# Substitutions in an antibody Fv against a DUF6883 protein

Our target is a DUF6883 domain-containing protein from Dethiosulfovibrio, possibly just one domain of it: MASLNNLTIEIPEAKIFRYALNEQHPSGKHKAFVFESVLGFNSSNGDKLIEKIKAAVLQNVDRLTEKGRTPDGSLRYELILEIEGENGRVAKVLTAWQKIGSTLRLVTIHVCKNR

Our starting binder is an antibody Fv, with heavy and light variable domains: VH: QVQLQQPGAELVKPGASVKLSCKASGYTFDDFAMHWVKQRPGRGLEWIGRIAPEYGTAKYNEKFKSKATLTVDKPSSTAYMQLSSLTSEDSAVYYCARISGGPSGQLSYWGQGTTLTVSS VL: QAVVTQESALTTSPGETVTLTCRSSTGAVTTFNNANWVQEKPDHLFTGLIGGTSSRQPGVPARFSGSLIGDKAALTITGAQTEDEAIYFCALRYGGHTVFGGGTKLTVL

Computed backbone of the complex, before any changes:
Amino acid sequence: MASLNNLTIEIPEAKIFRYALNEQHPSGKHKAFVFESVLGFNSSNGDKLIEKIKAAVLQNVDRLTEKGRTPDGSLRYELILEIEGENGRVAKVLTAWQKIGSTLRLVTIHVCKNR
Amino acid sequence: QVQLQQPGAELVKPGASVKLSCKASGYTFDDFAMHWVKQRPGRGLEWIGRIAPEYGTAKYNEKFKSKATLTVDKPSSTAYMQLSSLTSEDSAVYYCARISGGPSGQLSYWGQGTTLTVSS
Amino acid sequence: QAVVTQESALTTSPGETVTLTCRSSTGAVTTFNNANWVQEKPDHLFTGLIGGTSSRQPGVPARFSGSLIGDKAALTITGAQTEDEAIYFCALRYGGHTVFGGGTKLTVL
């Protein structure tokens, strides 16, 4: 496990608004449907999802699981977070990260169908 | 319709424990978090925590981590809050509450509250 | 731990506009704090009024509106009525936790 002190959490808005919550995206549209139907997140409240993920990963850095390296050599991590949606439902969300120096950058998210 | 049923009152002695119940109806219990709130006169409302019935997992306000334990019984659609090592500071009205189901994050469904009196 | 502060009491008259405020000890209130406004009437009757800073709940009269004003969340009652006499709580979200204010007792005379 790599040292995770003083991490900066980066969640590119495009990963959220252009992909995971974008019902018009050719390859991401069922992610958007699931985030809305399960947790009540859509493009109009996606900033709430970003804040929930940032807070949760910072509170769970000890549970980050190393998953190899990107082609450029950066370490990859995964973390499954329990998220209470804006609709009051709770689900597990897989978050995938790339570590770049002291920055943990979000690669992808999806709602877990099974525990 | 969504209903959260709580007993009206509980009387307990200092040092004891009590388990407060919240029976839910009118929705799929397993799908929604149940929140718990404390109200003392002149002290306003305090969020205690919430439990996810599907997973049996709870999150707590740090102030209540050593005081409250949240559990559920899925077959009876009932949430429980156990309060331990009771003192007069625990005398209060305790509510269970649920988010509306819409996207706004509003606590819209409230039980009528259980008045807990801790008395020697 | 964040502290949420509200006016302890306000007095208004029927037909007047009154604004209740909700301040965070951590800085300016933003939409990320997801301000909630809840009305308590006698016998512990709670009614959710506003969620997500400004979203009025179904069945809530249009005279209730939520907003951000300066660094605070605000509940504005435009044309107060005698039945609006109640205690009003705001709640602000911080990560996974919710913090309630102390409540504002609104008197309508």
């Amino acid at each position: 496990m790599a040292s995770l002190n003083n991490l900066t959490i980066e969640i590119p808005e495009a990963k959220i608004f252009r992909y995971a919550l974008n019902e018009q995206h050719p390859s991401g549209k069922h992610k958007a449907f699931v985030f809305e139907s399960v947790l009540g997140f859509n493009s109009s409240n996606g900033d709430k999802l970003i804040e929930k993920i940032k807070a949760a990963v910072l509170q769970n850095v000890d549970r980050l699981t190393e998953k190899g390296r990107t082609p450029d050599g950066s370490l990859r991590y995964e973390l499954i977070l329990e998220i209470e949606g804006e609709n009051g439902r709770v689900a597990k969300v897989l978050t995938a990260w790339q570590k770049i120096g002291s920055t943990l950058r979000l690669v992808t998210i999806h709602v877990c169908k099974n525990r | 319709q969504v209903q959260l049923q709580q007993p009206g009152a509980e009387l307990v002695k200092p040092g004891a424990s009590v388990k407060l119940s919240c029976k839910a109806s009118g929705y799929t219990f397993d799908d929604f978090a149940m929140h718990w709130v404390k109200q003392r006169p002149g002290r306003g409302l305090e969020w205690i925590g919430r439990i996810a019935p599907e997973y049996g997992t709870a999150k707590y306000n740090e102030k209540f981590k050593s005081k409250a334990t949240l559990t559920v019984d899925k077959p009876s659609s009932t949430a429980y809050m156990q309060l331990s090592s009771l003192t007069s500071e625990d005398s209060a009205v305790y509510y269970c509450a649920r988010i509306s189901g819409g996207p706004s994050g509003q606590l819209s469904y409230w039980g009528q509250g259980t008045t807990l009196t801790v008395s020697s | 731990q964040a502290v949420v502060t509200q006016e302890s009491a306000l007095t208004t008259s029927p037909g007047e506009t009154v604004t209740l405020t909700c301040r965070s000890s951590t800085g300016a209130v933003t939409t990320f704090n997801n301000a909630n406004w809840v009305q308590e009437k006698p016998d512990h009757l709670f009614t959710g009024l506003i969620g997500g800073t400004s979203s009025r709940q179904p069945g809530v009269p249009a005279r209730f509106s939520g907003s951000l004003i300066g660094d605070k969340a605000a509940l504005t009652i435009t044309g107060a009525q005698t039945e609006d006499e109640a205690i009003y709580f705001c709640a602000l979200r911080y990560g996974g936790h919710t913090v309630f204010g102390g409540g504002t007792k609104l008197t309508v005379l």

Numbering runs sequentially along each chain, without an antibody numbering scheme. Every structure and effect we discuss is computed, with designs judged at their predicted interface, and nothing is measured.

Let's begin with the site. The target offers a stretch from E82 to K92, two strands joined by a loop carrying E86 and N87. Nearby is a charged helical patch of D47, K48, E51 and K52.

The heavy-chain CDRs cover the strands and loop. Heavy-chain R50 forms salt bridges with target E82 and E84, while heavy-chain H35 hydrogen-bonds to target E84 and heavy-chain T57 to target E82. The light chain faces the helical patch, and light-chain R93 reaches target E86. We compare each variant with the parent sequence, meaning the best design so far.

## Heavy-chain E54W + G102Q

This variant scores far below the parent sequence. Heavy-chain E54, in CDR-H2, only grazes target R115, and heavy-chain G102, in CDR-H3, lies at the edge of target E86 and N87. With both replaced, no reliable binding pose emerges. Trading an acid for a bulky indole beside an arginine could be costly, as could restricting a flexible glycine, but this variant cannot separate the two.

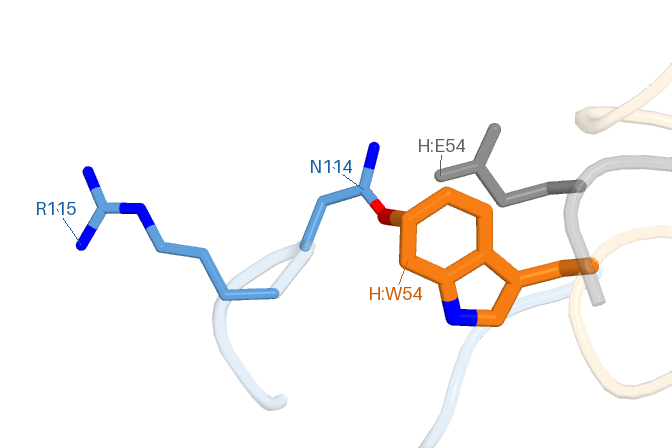
Heavy-chain E54W near target N114 and R115, with the old side chain in gray, the new one in orange and target residues in blue. Each close-up shows one of several predicted models, with close polar atoms joined by dashes; the text counts only contacts that most of the models share.

## Heavy-chain G102Q + light-chain G95R

This pair is predicted to be beneficial. Light-chain G95, in CDR-L3, hardly reaches target A55, whereas the arginine forms a salt bridge with target E51. Heavy-chain Q102 stays as peripheral as the glycine. Elsewhere, heavy-chain E54 settles against target R115, heavy-chain P103 meets target G40, and heavy-chain S104 gains a backbone hydrogen bond with target E86.

The new charge pair is a tempting explanation, though neither substitution is tested alone. Since glutamine is tolerated here, heavy-chain E54W becomes the likelier cause of the previous loss. Both new substitutions enter the parent sequence.

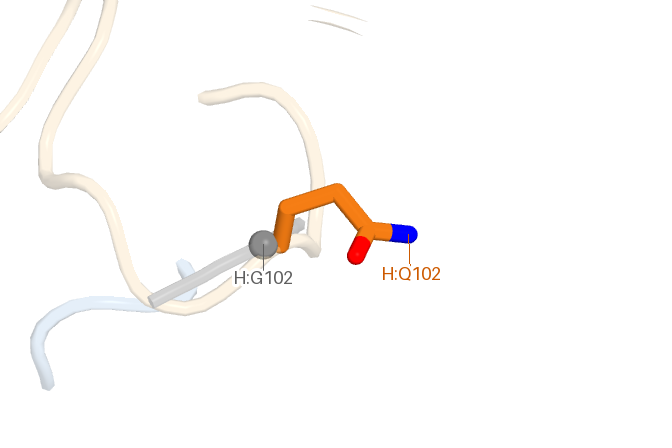
Heavy-chain G102Q, with no target residue near enough to be drawn.

## Heavy-chain I99Y

The substitution is predicted to be neutral. In CDR-H3, the isoleucine rests against target N87 and G88, and the tyrosine keeps only G88. Heavy-chain A33 loses its packing on target E84, while light-chain T31 and F32 both pick up target K48. The gains and losses may simply cancel, and we keep the isoleucine.

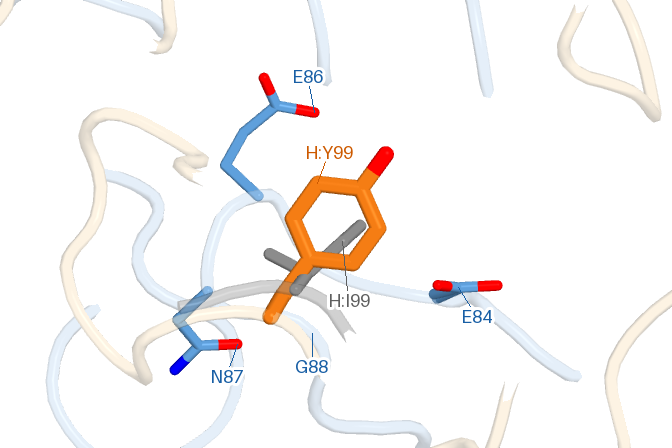
Heavy-chain I99Y beside target E84, E86, N87 and G88.

## Heavy-chain S104Y + light-chain T31Q

We expect a much weaker binder from this combination. In the parent sequence, heavy-chain S104 makes its backbone hydrogen bond with target E86, and light-chain T31, in CDR-L1, just brushes target D47 and K48. The variant has no dependable pose. An aromatic ring might crowd CDR-H3 against the target, but either substitution could be responsible.

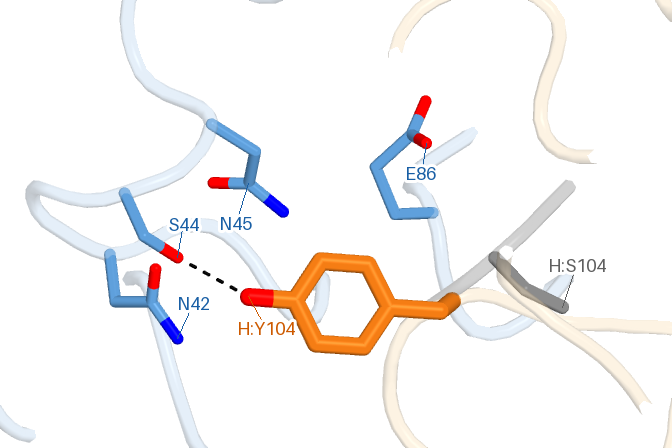
Heavy-chain S104Y with target N42, S44, N45 and E86.

## Heavy-chain Y55W

This substitution is predicted to be strongly deleterious. The CDR-H2 tyrosine lies across target E82, V90, A91, K92 and R115, and hydrogen-bonds to the backbone of K92. With tryptophan, the complex cannot be modelled with confidence. The larger ring system lacks the hydroxyl and presumably fits this surface poorly.

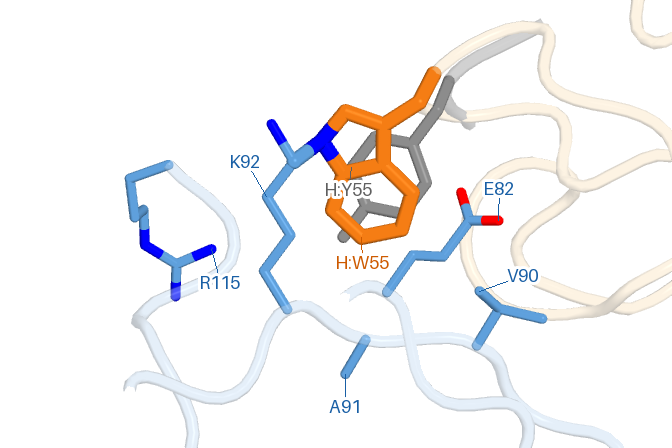
Heavy-chain Y55W among target E82, V90, A91, K92 and R115.

## Heavy-chain G101L

Leucine here scores far below the parent sequence. The CDR-H3 glycine makes a backbone-to-backbone hydrogen bond with target N87, and the variant yields no trustworthy pose. Glycine allows close approach and unusual backbone angles, and a side chain probably interferes with one or both.

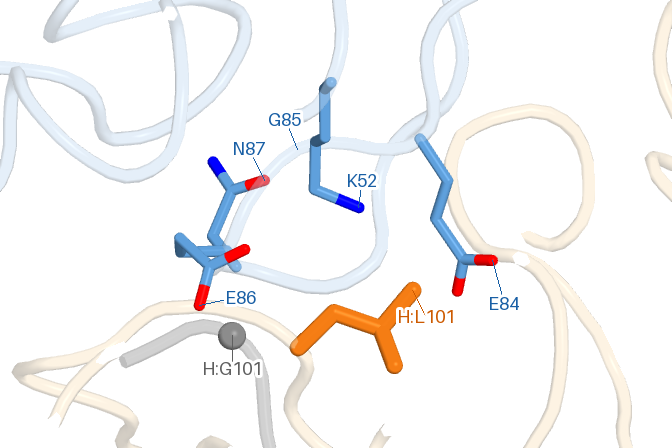
Heavy-chain G101L, laid onto the parent's pose, with target K52, E84, G85, E86 and N87.

## Heavy-chain R50S + S104V + light-chain R93Y

Together these are predicted to bind far more weakly. Heavy-chain R50 pairs with target E82 and E84, and heavy-chain S104 bonds through its backbone to target E86. Light-chain R93 also pairs with target E86, although it sits near the like charge of target K52. No convincing pose remains after the substitutions. Removing both arginines from an acidic surface is a plausible cause, but we cannot apportion the loss.

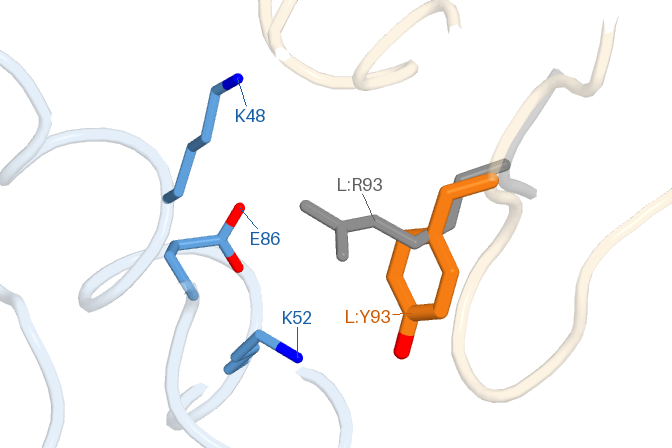
Light-chain R93Y, placed on the parent's pose, near target K48, K52 and E86.

## Heavy-chain Y55I

Isoleucine is predicted to be highly deleterious. It replaces the tyrosine that spans target E82, V90 through K92 and R115, and it leaves the pose unresolved. A short branched side chain offers neither a flat face nor a hydroxyl. Taken with tryptophan, this suggests that the spot needs tyrosine's particular shape and polarity, and that hydrophobicity alone falls short.

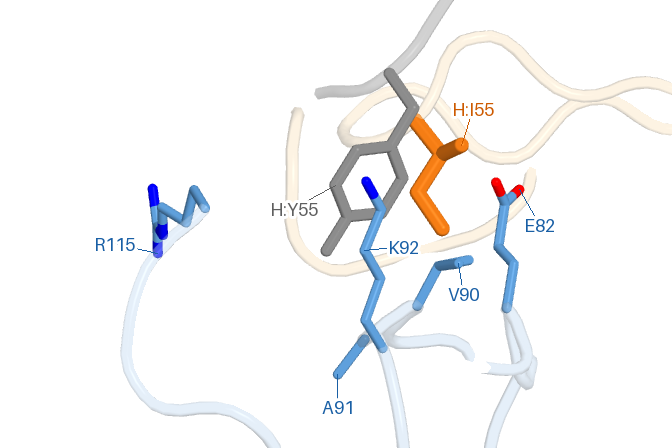
Heavy-chain Y55I, overlaid on the parent's pose, with target E82, V90, A91, K92 and R115.

## Light-chain T31Q

This variant scores about level with the parent sequence. Glutamine, like threonine, only skims target D47 and K48, and heavy-chain P103 adds packing on target E86. We retain the threonine, but we learn something: heavy-chain S104Y is probably what harmed the earlier variant containing both.

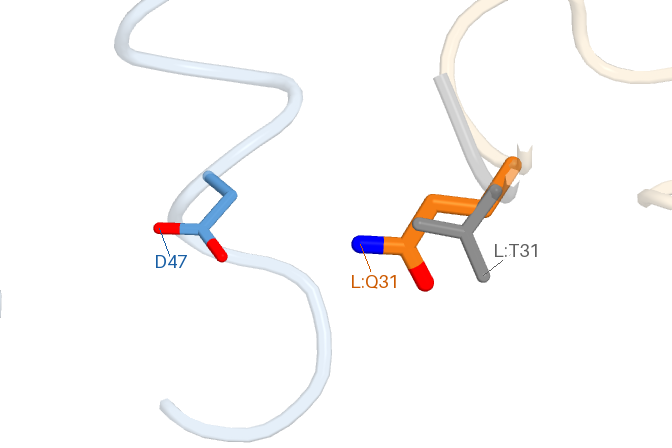
Light-chain T31Q next to target D47.

## Heavy-chain D31V

This variant is expected to be a stronger binder. The CDR-H1 aspartate packs against target R89 and forms a salt bridge with it. Valine keeps the packing, gives up the charge pair and gains a backbone-to-backbone hydrogen bond with target V90. Light-chain T31 and F32 engage target K48, while heavy-chain E54 loses its packing and salt bridge with target R115.

Why might that trade pay off? Exposed salt bridges often contribute little, and valine favors an extended backbone, which may help it pair with the target strand. Valine joins the parent sequence.

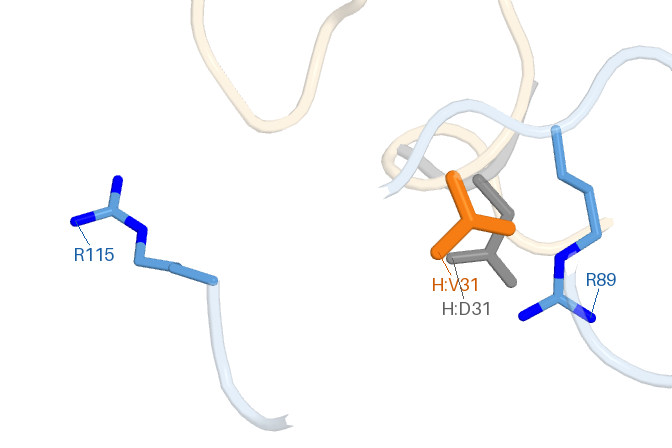
Heavy-chain D31V with target R89 and R115.

## Heavy-chain V31L + F32L + A33F

This triple substitution scores far below the parent sequence. Heavy-chain V31 and A33 make backbone hydrogen bonds with target V90 and G88, respectively, and heavy-chain F32 lies against target G88 and R89. The variant produces no credible pose. Phenylalanine in place of a closely held alanine may push the backbones apart, though the leucines could contribute too.

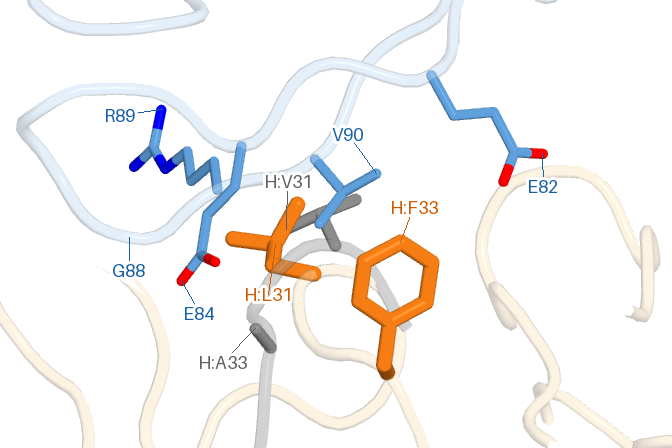
Heavy-chain V31L and A33F facing target E82, E84, G88, R89 and V90.

## Light-chain F32L

With leucine, the Fv is predicted to bind more tightly. The CDR-L1 phenylalanine touches target D47, K48 and E51. Leucine keeps D47 and K48, and light-chain T31 loses its backbone hydrogen bond to target K48. These contact losses do not explain the gain, although a smaller side chain may sit more comfortably on this charged helix. We carry leucine forward.

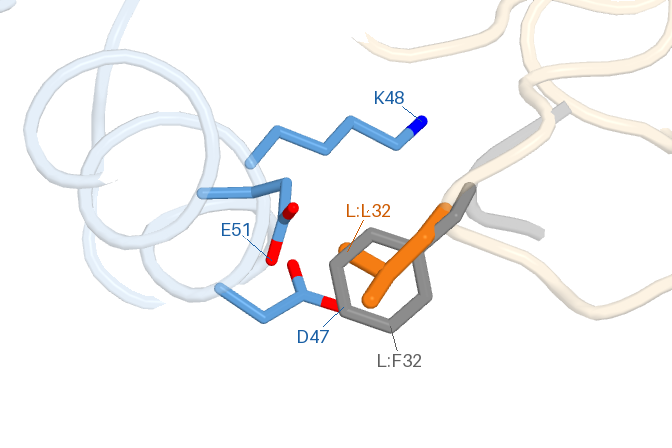
Light-chain F32L against target D47, K48 and E51.

## Heavy-chain T28N + I99Y + S104T

This combination scores above the parent sequence. Heavy-chain position 28, in CDR-H1, has no lasting target contact with either residue. Heavy-chain Y99 again keeps target G88 and lets go of N87. Heavy-chain T104 loses the backbone hydrogen bond and only brushes target E86, while light-chain L32 gains packing on target E51.

The contacts give no clear reason for the improvement. Heavy-chain I99Y was neutral alone in an earlier background, and no single substitution can take the credit here. All three are kept.

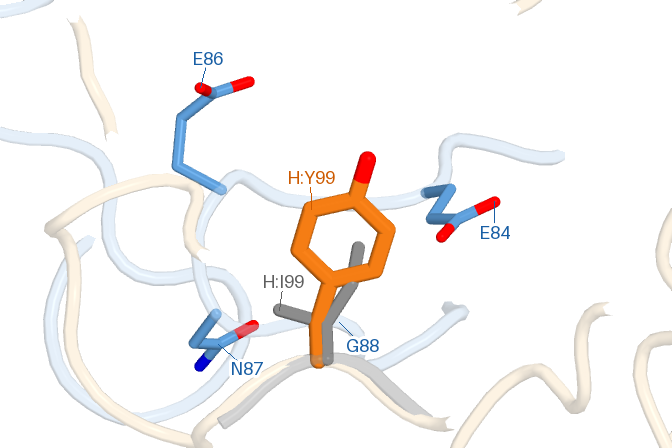
Heavy-chain I99Y with target E84, E86, N87 and G88.

## Heavy-chain G101Q

Glutamine is predicted to weaken binding sharply. The glycine's backbone hydrogen bond with target N87 disappears, leaving only a glancing contact. Heavy-chain T104 now packs on target E86 and N87, but heavy-chain Y99 loses target G88, heavy-chain P103 loses target G40, and light-chain L32 loses target E51. Since both leucine and glutamine fare badly, the likely problem is adding a sizeable side chain, whatever its polarity. Glycine stays.

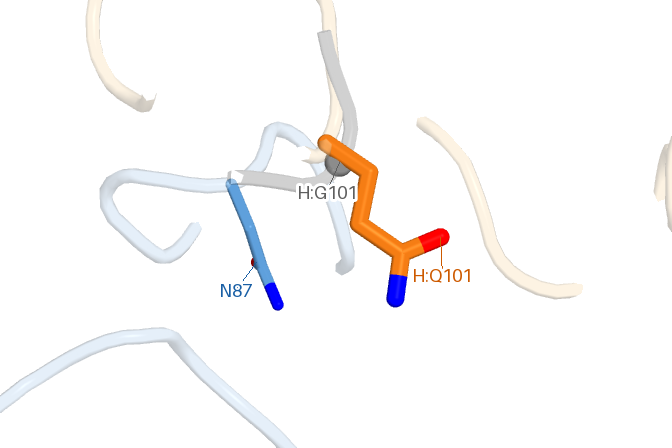
Heavy-chain G101Q beside target N87.

## The resulting design

The best design carries heavy-chain T28N + D31V + I99Y + G102Q + S104T and light-chain F32L + G95R. It scores far above the starting Fv, with a confidently predicted interface.

Here is its sequence: VH: QVQLQQPGAELVKPGASVKLSCKASGYNFDVFAMHWVKQRPGRGLEWIGRIAPEYGTAKYNEKFKSKATLTVDKPSSTAYMQLSSLTSEDSAVYYCARYSGQPTGQLSYWGQGTTLTVSS VL: QAVVTQESALTTSPGETVTLTCRSSTGAVTTLNNANWVQEKPDHLFTGLIGGTSSRQPGVPARFSGSLIGDKAALTITGAQTEDEAIYFCALRYRGHTVFGGGTKLTVL

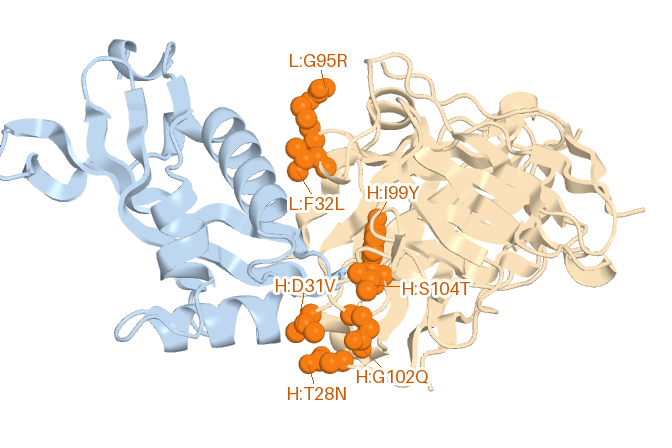
The whole final complex, with the target in pale blue, the binder in pale orange and the side chains that differ from the start as orange spheres.

## What this target wants

The predictions favor a binder that meets the target's E86 to V90 stretch backbone to backbone, through heavy-chain V31, A33, G101 and G105. Valine is preferred to aspartate at heavy-chain 31, and glycine to leucine or glutamine at heavy-chain 101. Alongside, heavy-chain F32 covers target G88 and R89, and heavy-chain 55 wants tyrosine over tryptophan or isoleucine.

The target's acids are met by positive or hydrogen-bonding partners: heavy-chain R50, H35 and T57 for E82 and E84, and light-chain R93 for E86. On the helical patch, the predictions favor leucine at light-chain 32, with polar light-chain T31 and N34 bonding to target D47 and K48. The salt bridge from light-chain R95 is not a steady feature of the final model, so its role is uncertain.

Finally, the models argue against removing both heavy-chain R50 and light-chain R93, and against large aromatics at heavy-chain 33, 54 and 104. Those warnings come from combined substitutions, so we hold them less firmly than the lessons at heavy-chain 55 and 101.